# Designing a minibinder for guanylate kinase

How does a small helical protein grip a surface where greasy and charged side chains lie side by side? The target is guanylate kinase from Lactobacillaceae, and the site mixes leucines, isoleucines and a phenylalanine with arginines, acidic residues and loop backbone. A binder has to cover the hydrocarbon without stranding the polar groups away from water.

Target sequence: MVEKQLLVITGATGSGKTTVSHWLTEMYQIPQVVTHTTRPKRHNEVDGVDYYFETESSLAQKHLIESVTYSGYHYGSSHEALELAWAKSPLISLVVDTKGAQTYLETFGKQVTVLFLTVSEATALISRLEKRNDSPEAIQKRLASAEFKRDLMVSGPLHDQAQIIVNDDWQETQKTLTTIIEQLRQ

Starting binder, 63 residues: MTEEERVLDALEELIALAKENGGASMRDAFEIAKRHNLTDQQAWLIHQAVEMLQEIAPELFSR

All structures and binding effects described here are computed predictions, and none has been measured. Each design applies its edits to the template, meaning the best binder so far. Edits come in pairs, so explanations are inferences and neither edit can be judged alone.

## 1. Design with Q41N and L45T

Claim: the Q41N, L45T variant is a better binder than the template. Agree or disagree?

Prediction: Agree, it binds better, and it becomes the template. Both positions lie in the binder's helix 3. Q41 hydrogen-bonds to the backbone of target D168, whereas the shorter N41 bonds to target D169 and the backbone of W170. T45 keeps leucine's contacts with target E121 and A122 but gives up L125. Compact polar side chains may suit this acidic edge of the site.

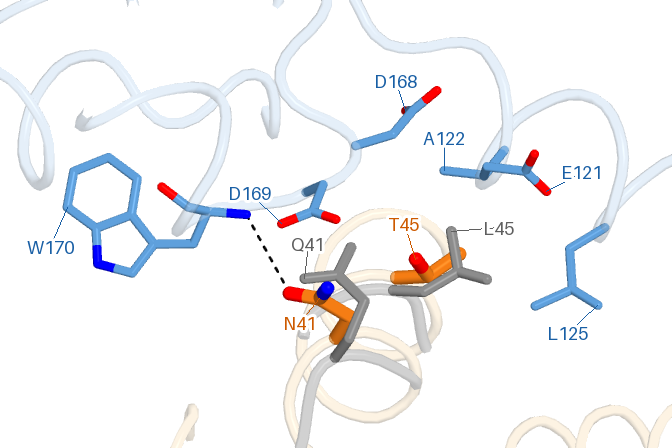
Edits L45T and Q41N beside target E121, A122, L125 and D168 to W170, with old side chains gray, new ones orange and target residues blue. Dashes in these pictures mark polar contacts in a single prediction; the text goes by what most predictions agree on, which may be fewer bonds.

## 2. Design with I46W and L53Y

Is the effect of I46W and L53Y on affinity positive, negative, or null?

Prediction: Strongly negative, so the template stays. In the binder's helix 3, I46 only grazes target L125, while L53 rests against target I126 and I139. The variant cannot be placed reliably on the target. Two large aromatic rings may crowd surfaces that fit smaller aliphatic groups.

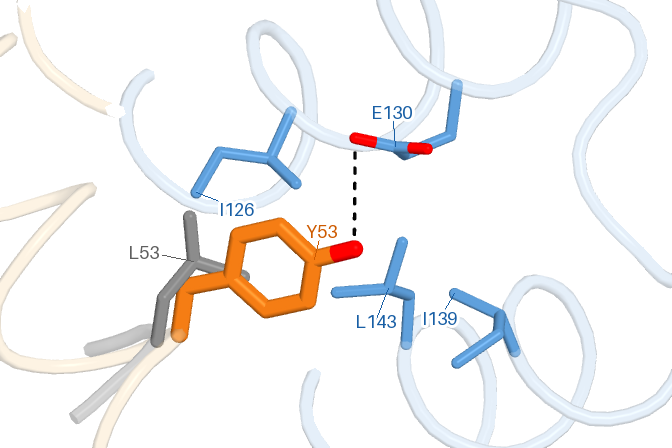
Edit L53Y with target I126, E130, I139 and L143.

## 3. Design with W44L and M52I

I would appreciate your view: do W44L and M52I make the binder stick better to the target?

Prediction: Yes, binding improves, and both helix 3 edits are kept. W44 touches target T19 and N167 and bonds to the latter's backbone; L44 merely skims that area. M52 spans target V119, A122, T123 and I126, whereas I52 meets I126 and F148. Binder T45 also reaches target L125. The edited positions lose contacts overall, so the benefit may come from how the helix settles.

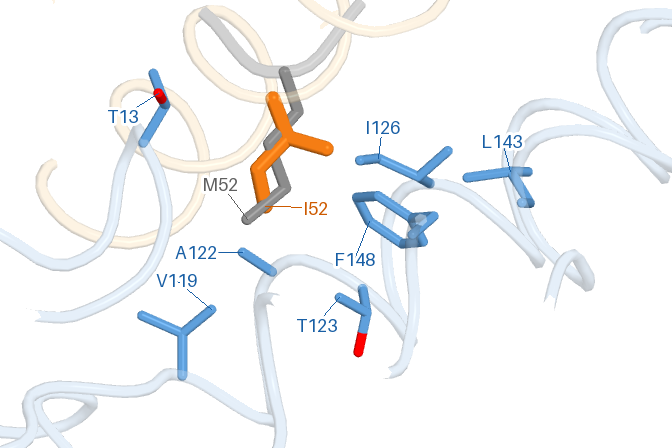
Edit M52I among target V119, A122, T123, I126 and F148.

## 4. Design with V7Q and I56W

Consider V7Q and I56W. Do they raise, lower, or preserve binding?

Prediction: They raise it, giving a new template. In the binder's helix 1, Q7 loosens valine's contact with target L125. In helix 3, W56 keeps the backbone hydrogen bond to target R142 and the contact with F148, while trading L143 for E147 and D151. Binder L53 picks up target L143. The broad indole, with its polar NH, plausibly suits this border between oily and acidic surface.

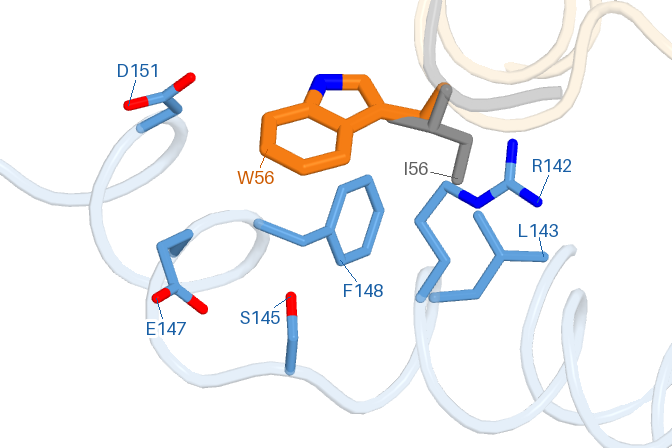
Edit I56W with target R142, L143, E147, F148 and D151.

## 5. Design with E12D and L53H

Tell me if E12D and L53H compromise binding.

Prediction: Yes, severely, and neither is kept. Binder E12, in helix 1, lies against target L129, forms a salt bridge with R132 and hydrogen-bonds to N133. Binder L53 touches target I126 and L143. No dependable binding arrangement emerges for the variant. Aspartate may be too short for glutamate's partners, and histidine too polar for leucine's.

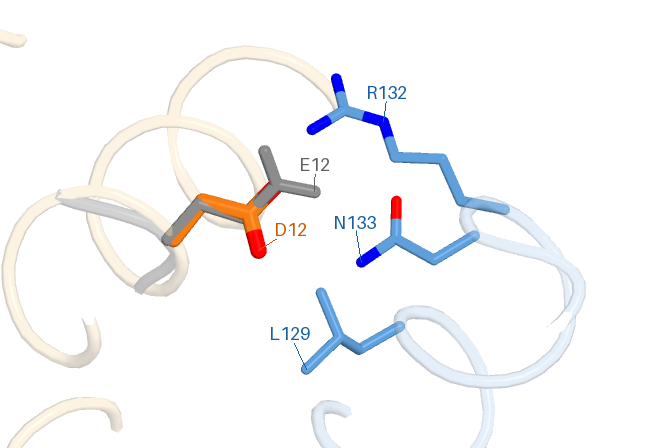
Edit E12D, with the variant laid onto the earlier design's pose, near target L129, R132 and N133.

## 6. Design with E12K and L53F

Claim: the E12K, L53F variant outperforms the template. Agree or disagree?

Prediction: Disagree; it binds worse, and the template stands. Binder K12 pairs with target D134 in place of R132 and N133, and binder D9 also loses its salt bridge to R132. F53 adds target L129 and I139 to leucine's contacts. The extra hydrophobic contact apparently cannot make up for leaving that arginine without its acidic partners.

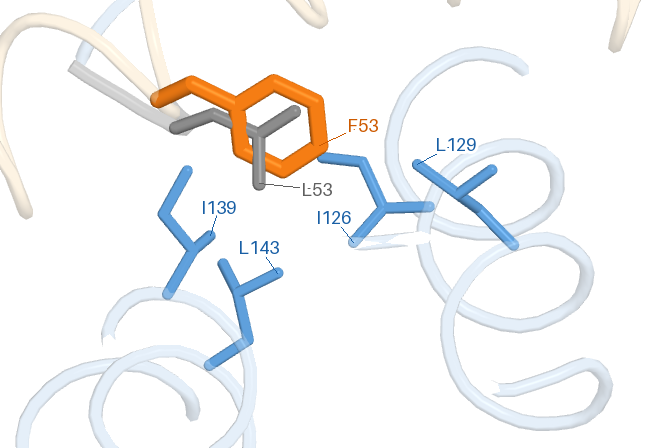
Edit L53F with target I126, L129, I139 and L143.

## 7. Design with Q7M and E12V

Is the effect of Q7M and E12V on affinity positive, negative, or null?

Prediction: Negative by a wide margin, so both are dropped. Binder M7 makes firmer contact with target L125 than glutamine does. V12, however, only brushes target L129 and R132, and has no polar group for R132 or N133. Losing glutamate's reach and charge is the likelier cause.

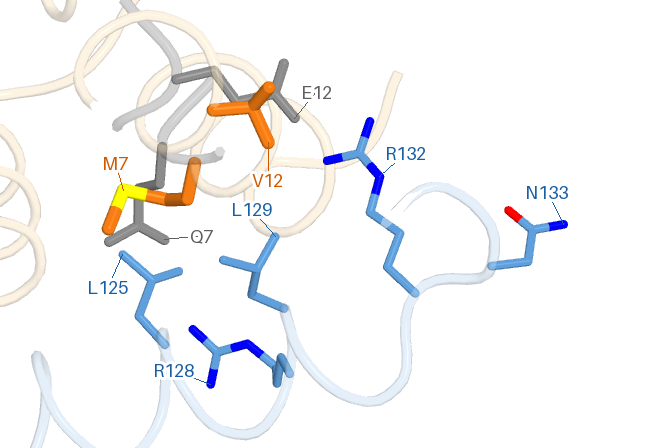
Edits E12V and Q7M facing target L125, R128, L129, R132 and N133.

## 8. Design with Q48N and W56I

Would Q48N and W56I help the binder stick?

Prediction: No, binding becomes much worse, and the template is unchanged. Binder Q48, in helix 3, touches target V119 and bonds to the backbone of N167; the shorter N48 bonds to the backbone of G14 instead. I56 contacts target R142 and L143 but leaves E147, F148 and D151 behind. This fits a useful role for tryptophan, though the rerouted hydrogen bond could also matter.

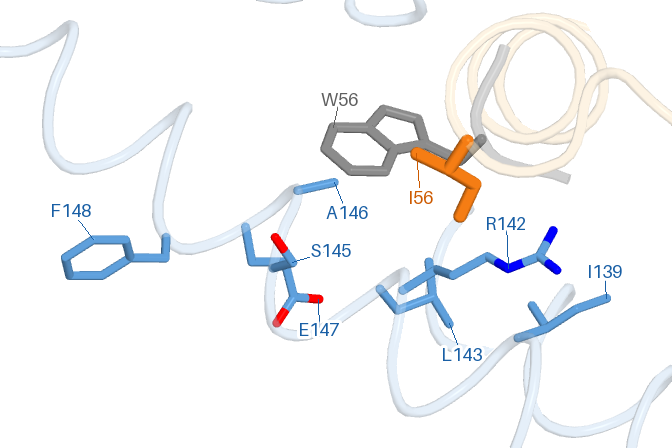
Edit W56I near target R142, L143, E147 and F148.

## 9. Design with T45M and E55L

Consider T45M and E55L. Do they raise, lower, or preserve binding?

Prediction: They lower it sharply and are set aside. Binder M45 retains target E121 and L125 but loses A122. Along the same helix, L55 removes a negative charge near target D151 and replaces a hydrogen bond to T13 with simple contact. Binder I52 and W56 also lose target F148 and E147, respectively, suggesting that the helix sits less snugly.

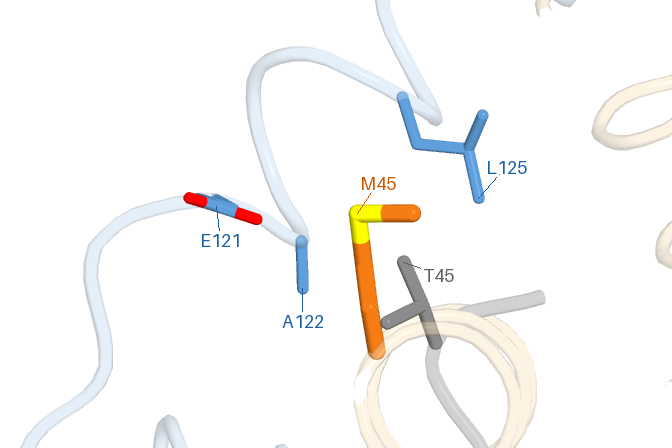
Edit T45M beside target E121, A122 and L125.

## 10. Design with Q48L and A57I

Tell me if Q48L and A57I compromise binding.

Prediction: Yes, heavily, so the template holds. Binder L48 still touches target V119 but cannot make glutamine's hydrogen bond to the N167 backbone. In the loop after helix 3, I57 presses against target R142 and L143, where alanine only skirts I139 and R142. The added bulk may displace binder L53, which loses target L143.

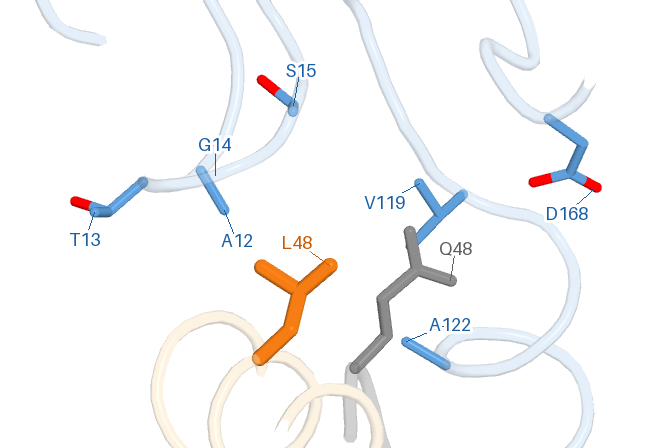
Edit Q48L near target G14, V119, A122 and D168.

## 11. Design with L44A and E59K

Claim: the L44A, E59K variant binds better than the template. Agree or disagree?

Prediction: Disagree; it binds far worse and is discarded. Binder A44 gives up leucine's faint contacts with target N167, D168 and W170. In the binder's loop, E59 forms a salt bridge with target R142, whereas K59 finds no stable partner. Replacing attraction with a like charge probably costs more than trimming the peripheral leucine.

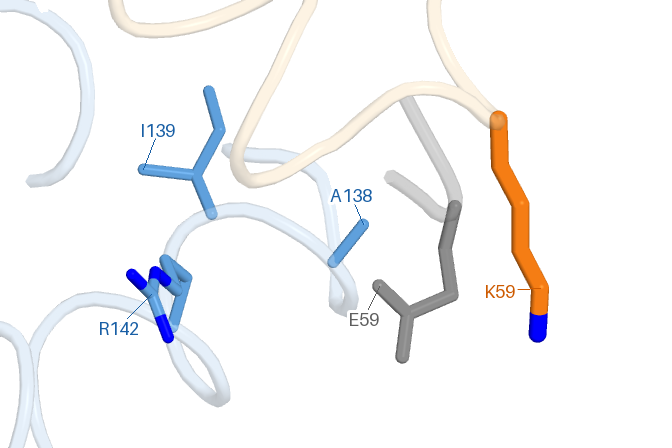
Edit E59K with target A138, I139 and R142.

## 12. Design with L8I and I52T

Is the effect of L8I and I52T on affinity positive, negative, or null?

Prediction: Markedly negative, and neither carries forward. Binder L8, in helix 1, nestles among target L125, R128, L129 and R132, while I52 covers target I126 and F148. The variant's position on the target is uncertain. Isoleucine's branching may spoil the first fit, and threonine brings a hydroxyl to the oily second one.

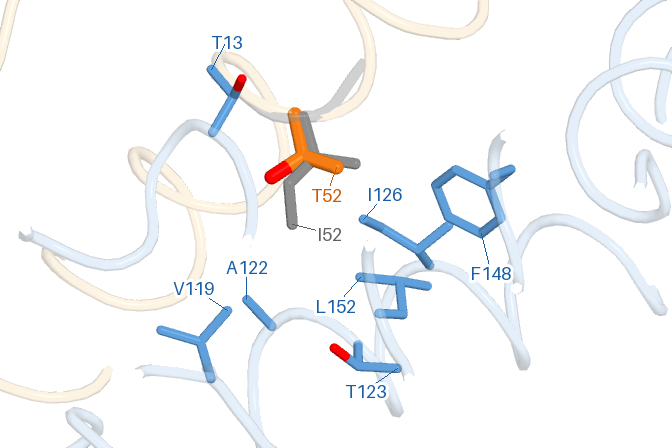
Edit I52T among target V119, T123, I126 and F148.

## 13. Design with E5D and E55R

What is your view: do E5D and E55R make the binder stick better?

Prediction: Yes, binding improves, and this becomes the template. Position 5 in the binder's helix 1 has only glancing contact with target R132 either way. R55 rests on target T13 without glutamate's hydrogen bond and removes the like charge near D151. Binder E59 gains target I139, while L53 loses L143. Arginine may suit the acidic neighborhood, though it forms no salt bridge and relieving repulsion is not enough in design 9.

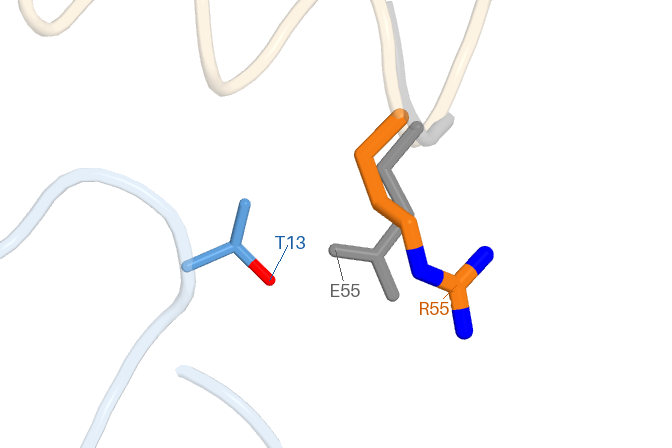
Edit E55R beside target T13.

## 14. Design with A49L and R55I

Consider A49L and R55I. Do they raise, lower, or preserve binding?

Prediction: They lower it greatly, so neither is adopted. In helix 3, binder A49 sits against target I126 and R55 against target T13. The variant finds no convincing placement. Leucine may overfill the space that a methyl group occupies, while isoleucine lacks arginine's length and charge.

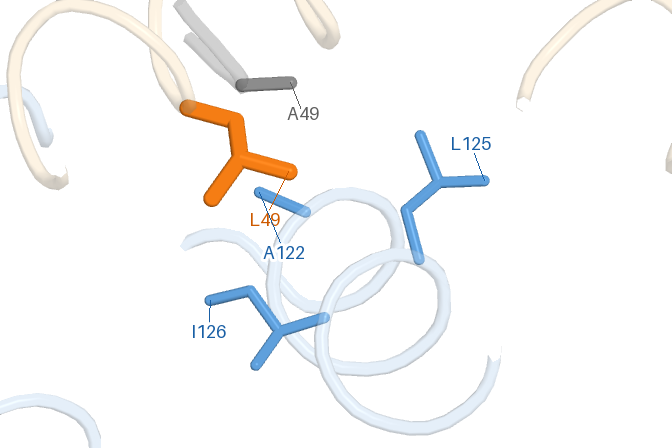
Edit A49L facing target A122, L125 and I126.

## 15. Design with T45D and E59D

Tell me if T45D and E59D compromise binding.

Prediction: Yes, badly, and the template remains. Binder D45 exchanges threonine's contacts for a negative charge close to target E121 and D168. The shortened D59 loses target I139 and the R142 salt bridge, just grazing A138. One edit probably adds repulsion while the other removes attraction.

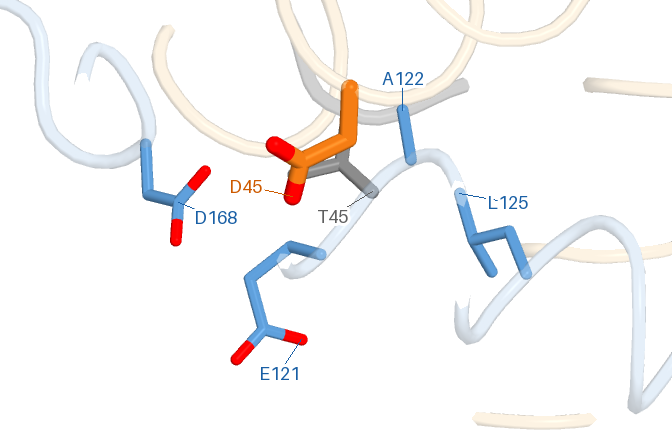
Edit T45D near target E121, A122, L125 and D168.

## 16. Design with E4L and L53V

Claim: the E4L, L53V variant is a better binder than the template. Agree or disagree?

Prediction: Disagree; it binds much worse and is not retained. Binder L4, in helix 1, still touches target R128 but no longer offers an opposite charge. The smaller V53 still touches target I126. Elsewhere, binder E12 loses its bond to target N133, and E59 loses I139. These modest changes only partly explain so large a drop.

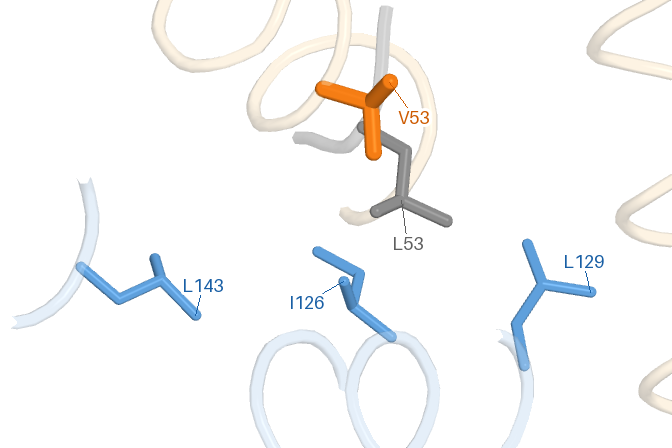
Edit L53V with target I126, L129 and L143.

## 17. Design with E4Q and P58A

Is the effect of E4Q and P58A on affinity positive, negative, or null?

Prediction: Strongly negative, leaving the template in place. Binder E4 lies against target R128, and P58, in the loop, scarcely meets target R142. No trustworthy complex emerges for the variant. The old contacts explain little, although losing a negative charge or proline's rigidity could contribute.

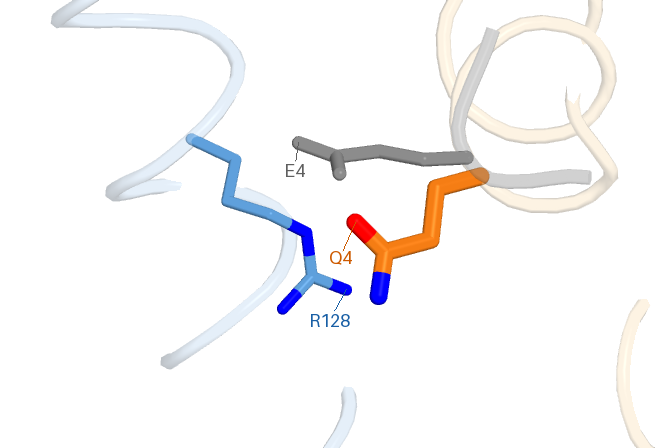
Edit E4Q beside target R128.

## 18. Design with E12Y and I15W

Do E12Y and I15W help the binder stick to the target?

Prediction: No, they weaken binding, and neither is kept. Binder Y12 lies against target L129 and R132 but forfeits the salt bridge and the N133 hydrogen bond. Also in helix 1, W15 reaches target I139, where isoleucine only brushes L129. Binder L11 and E59 lose target L129 and I139, respectively. The new aromatic contacts seem to displace existing ones without replacing the polar links.

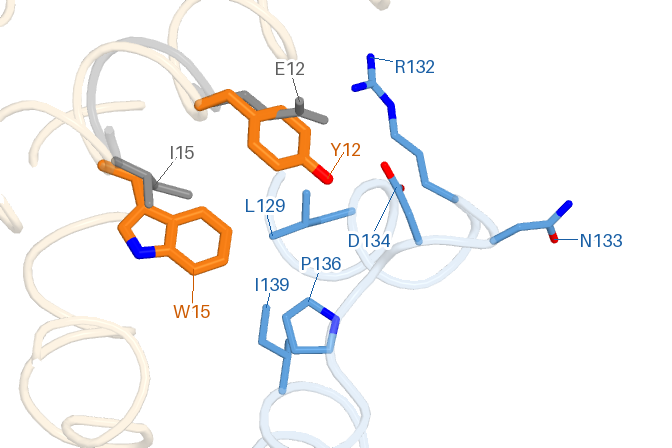
Edits E12Y and I15W near target L129, R132, N133 and I139.

## What does this target want from a binder?

The best binder is design 13, which carries E5D, V7Q, Q41N, W44L, L45T, M52I, E55R and I56W. It is predicted to bind far better than the starting design, with a confidently modelled interface.

Final binder: MTEEDRQLDALEELIALAKENGGASMRDAFEIAKRHNLTDNQALTIHQAVEILQRWAPELFSR

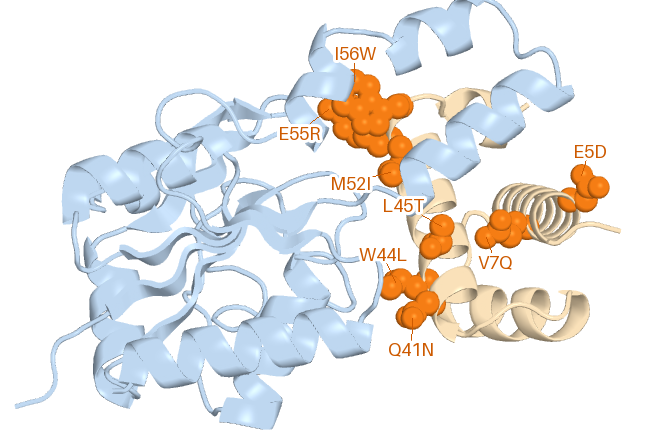
The whole final complex, with the target pale blue, the binder pale orange and side chains that differ from the start as orange spheres.

The predictions favor an aliphatic center of well-matched size. Binder L8 and L11 cover target L125 and L129, while binder A49, I52 and L53 gather around target I126. Binder W56 extends the interface over target E147, F148 and D151.

Around that center, they favor acids facing the target's arginines: binder D9 and E12 at R132, E59 at R142, and less certainly E4 at R128. On the acidic side, they favor neutral polar residues, with binder N41 bonding to target D169, T45 beside E121, and Q48 reaching the N167 backbone. Arginine at binder position 55, against target T13, also belongs to the favored combination.

The designs predicted to bind worse suggest avoiding shorter or non-acidic replacements for binder E12 and E59, a negative charge at 45, extra bulk at 49, polarity at 52, and replacement of Q48 or L53. Each warning rests on paired edits, but together they favor matching length, shape and charge over simply adding hydrophobic surface.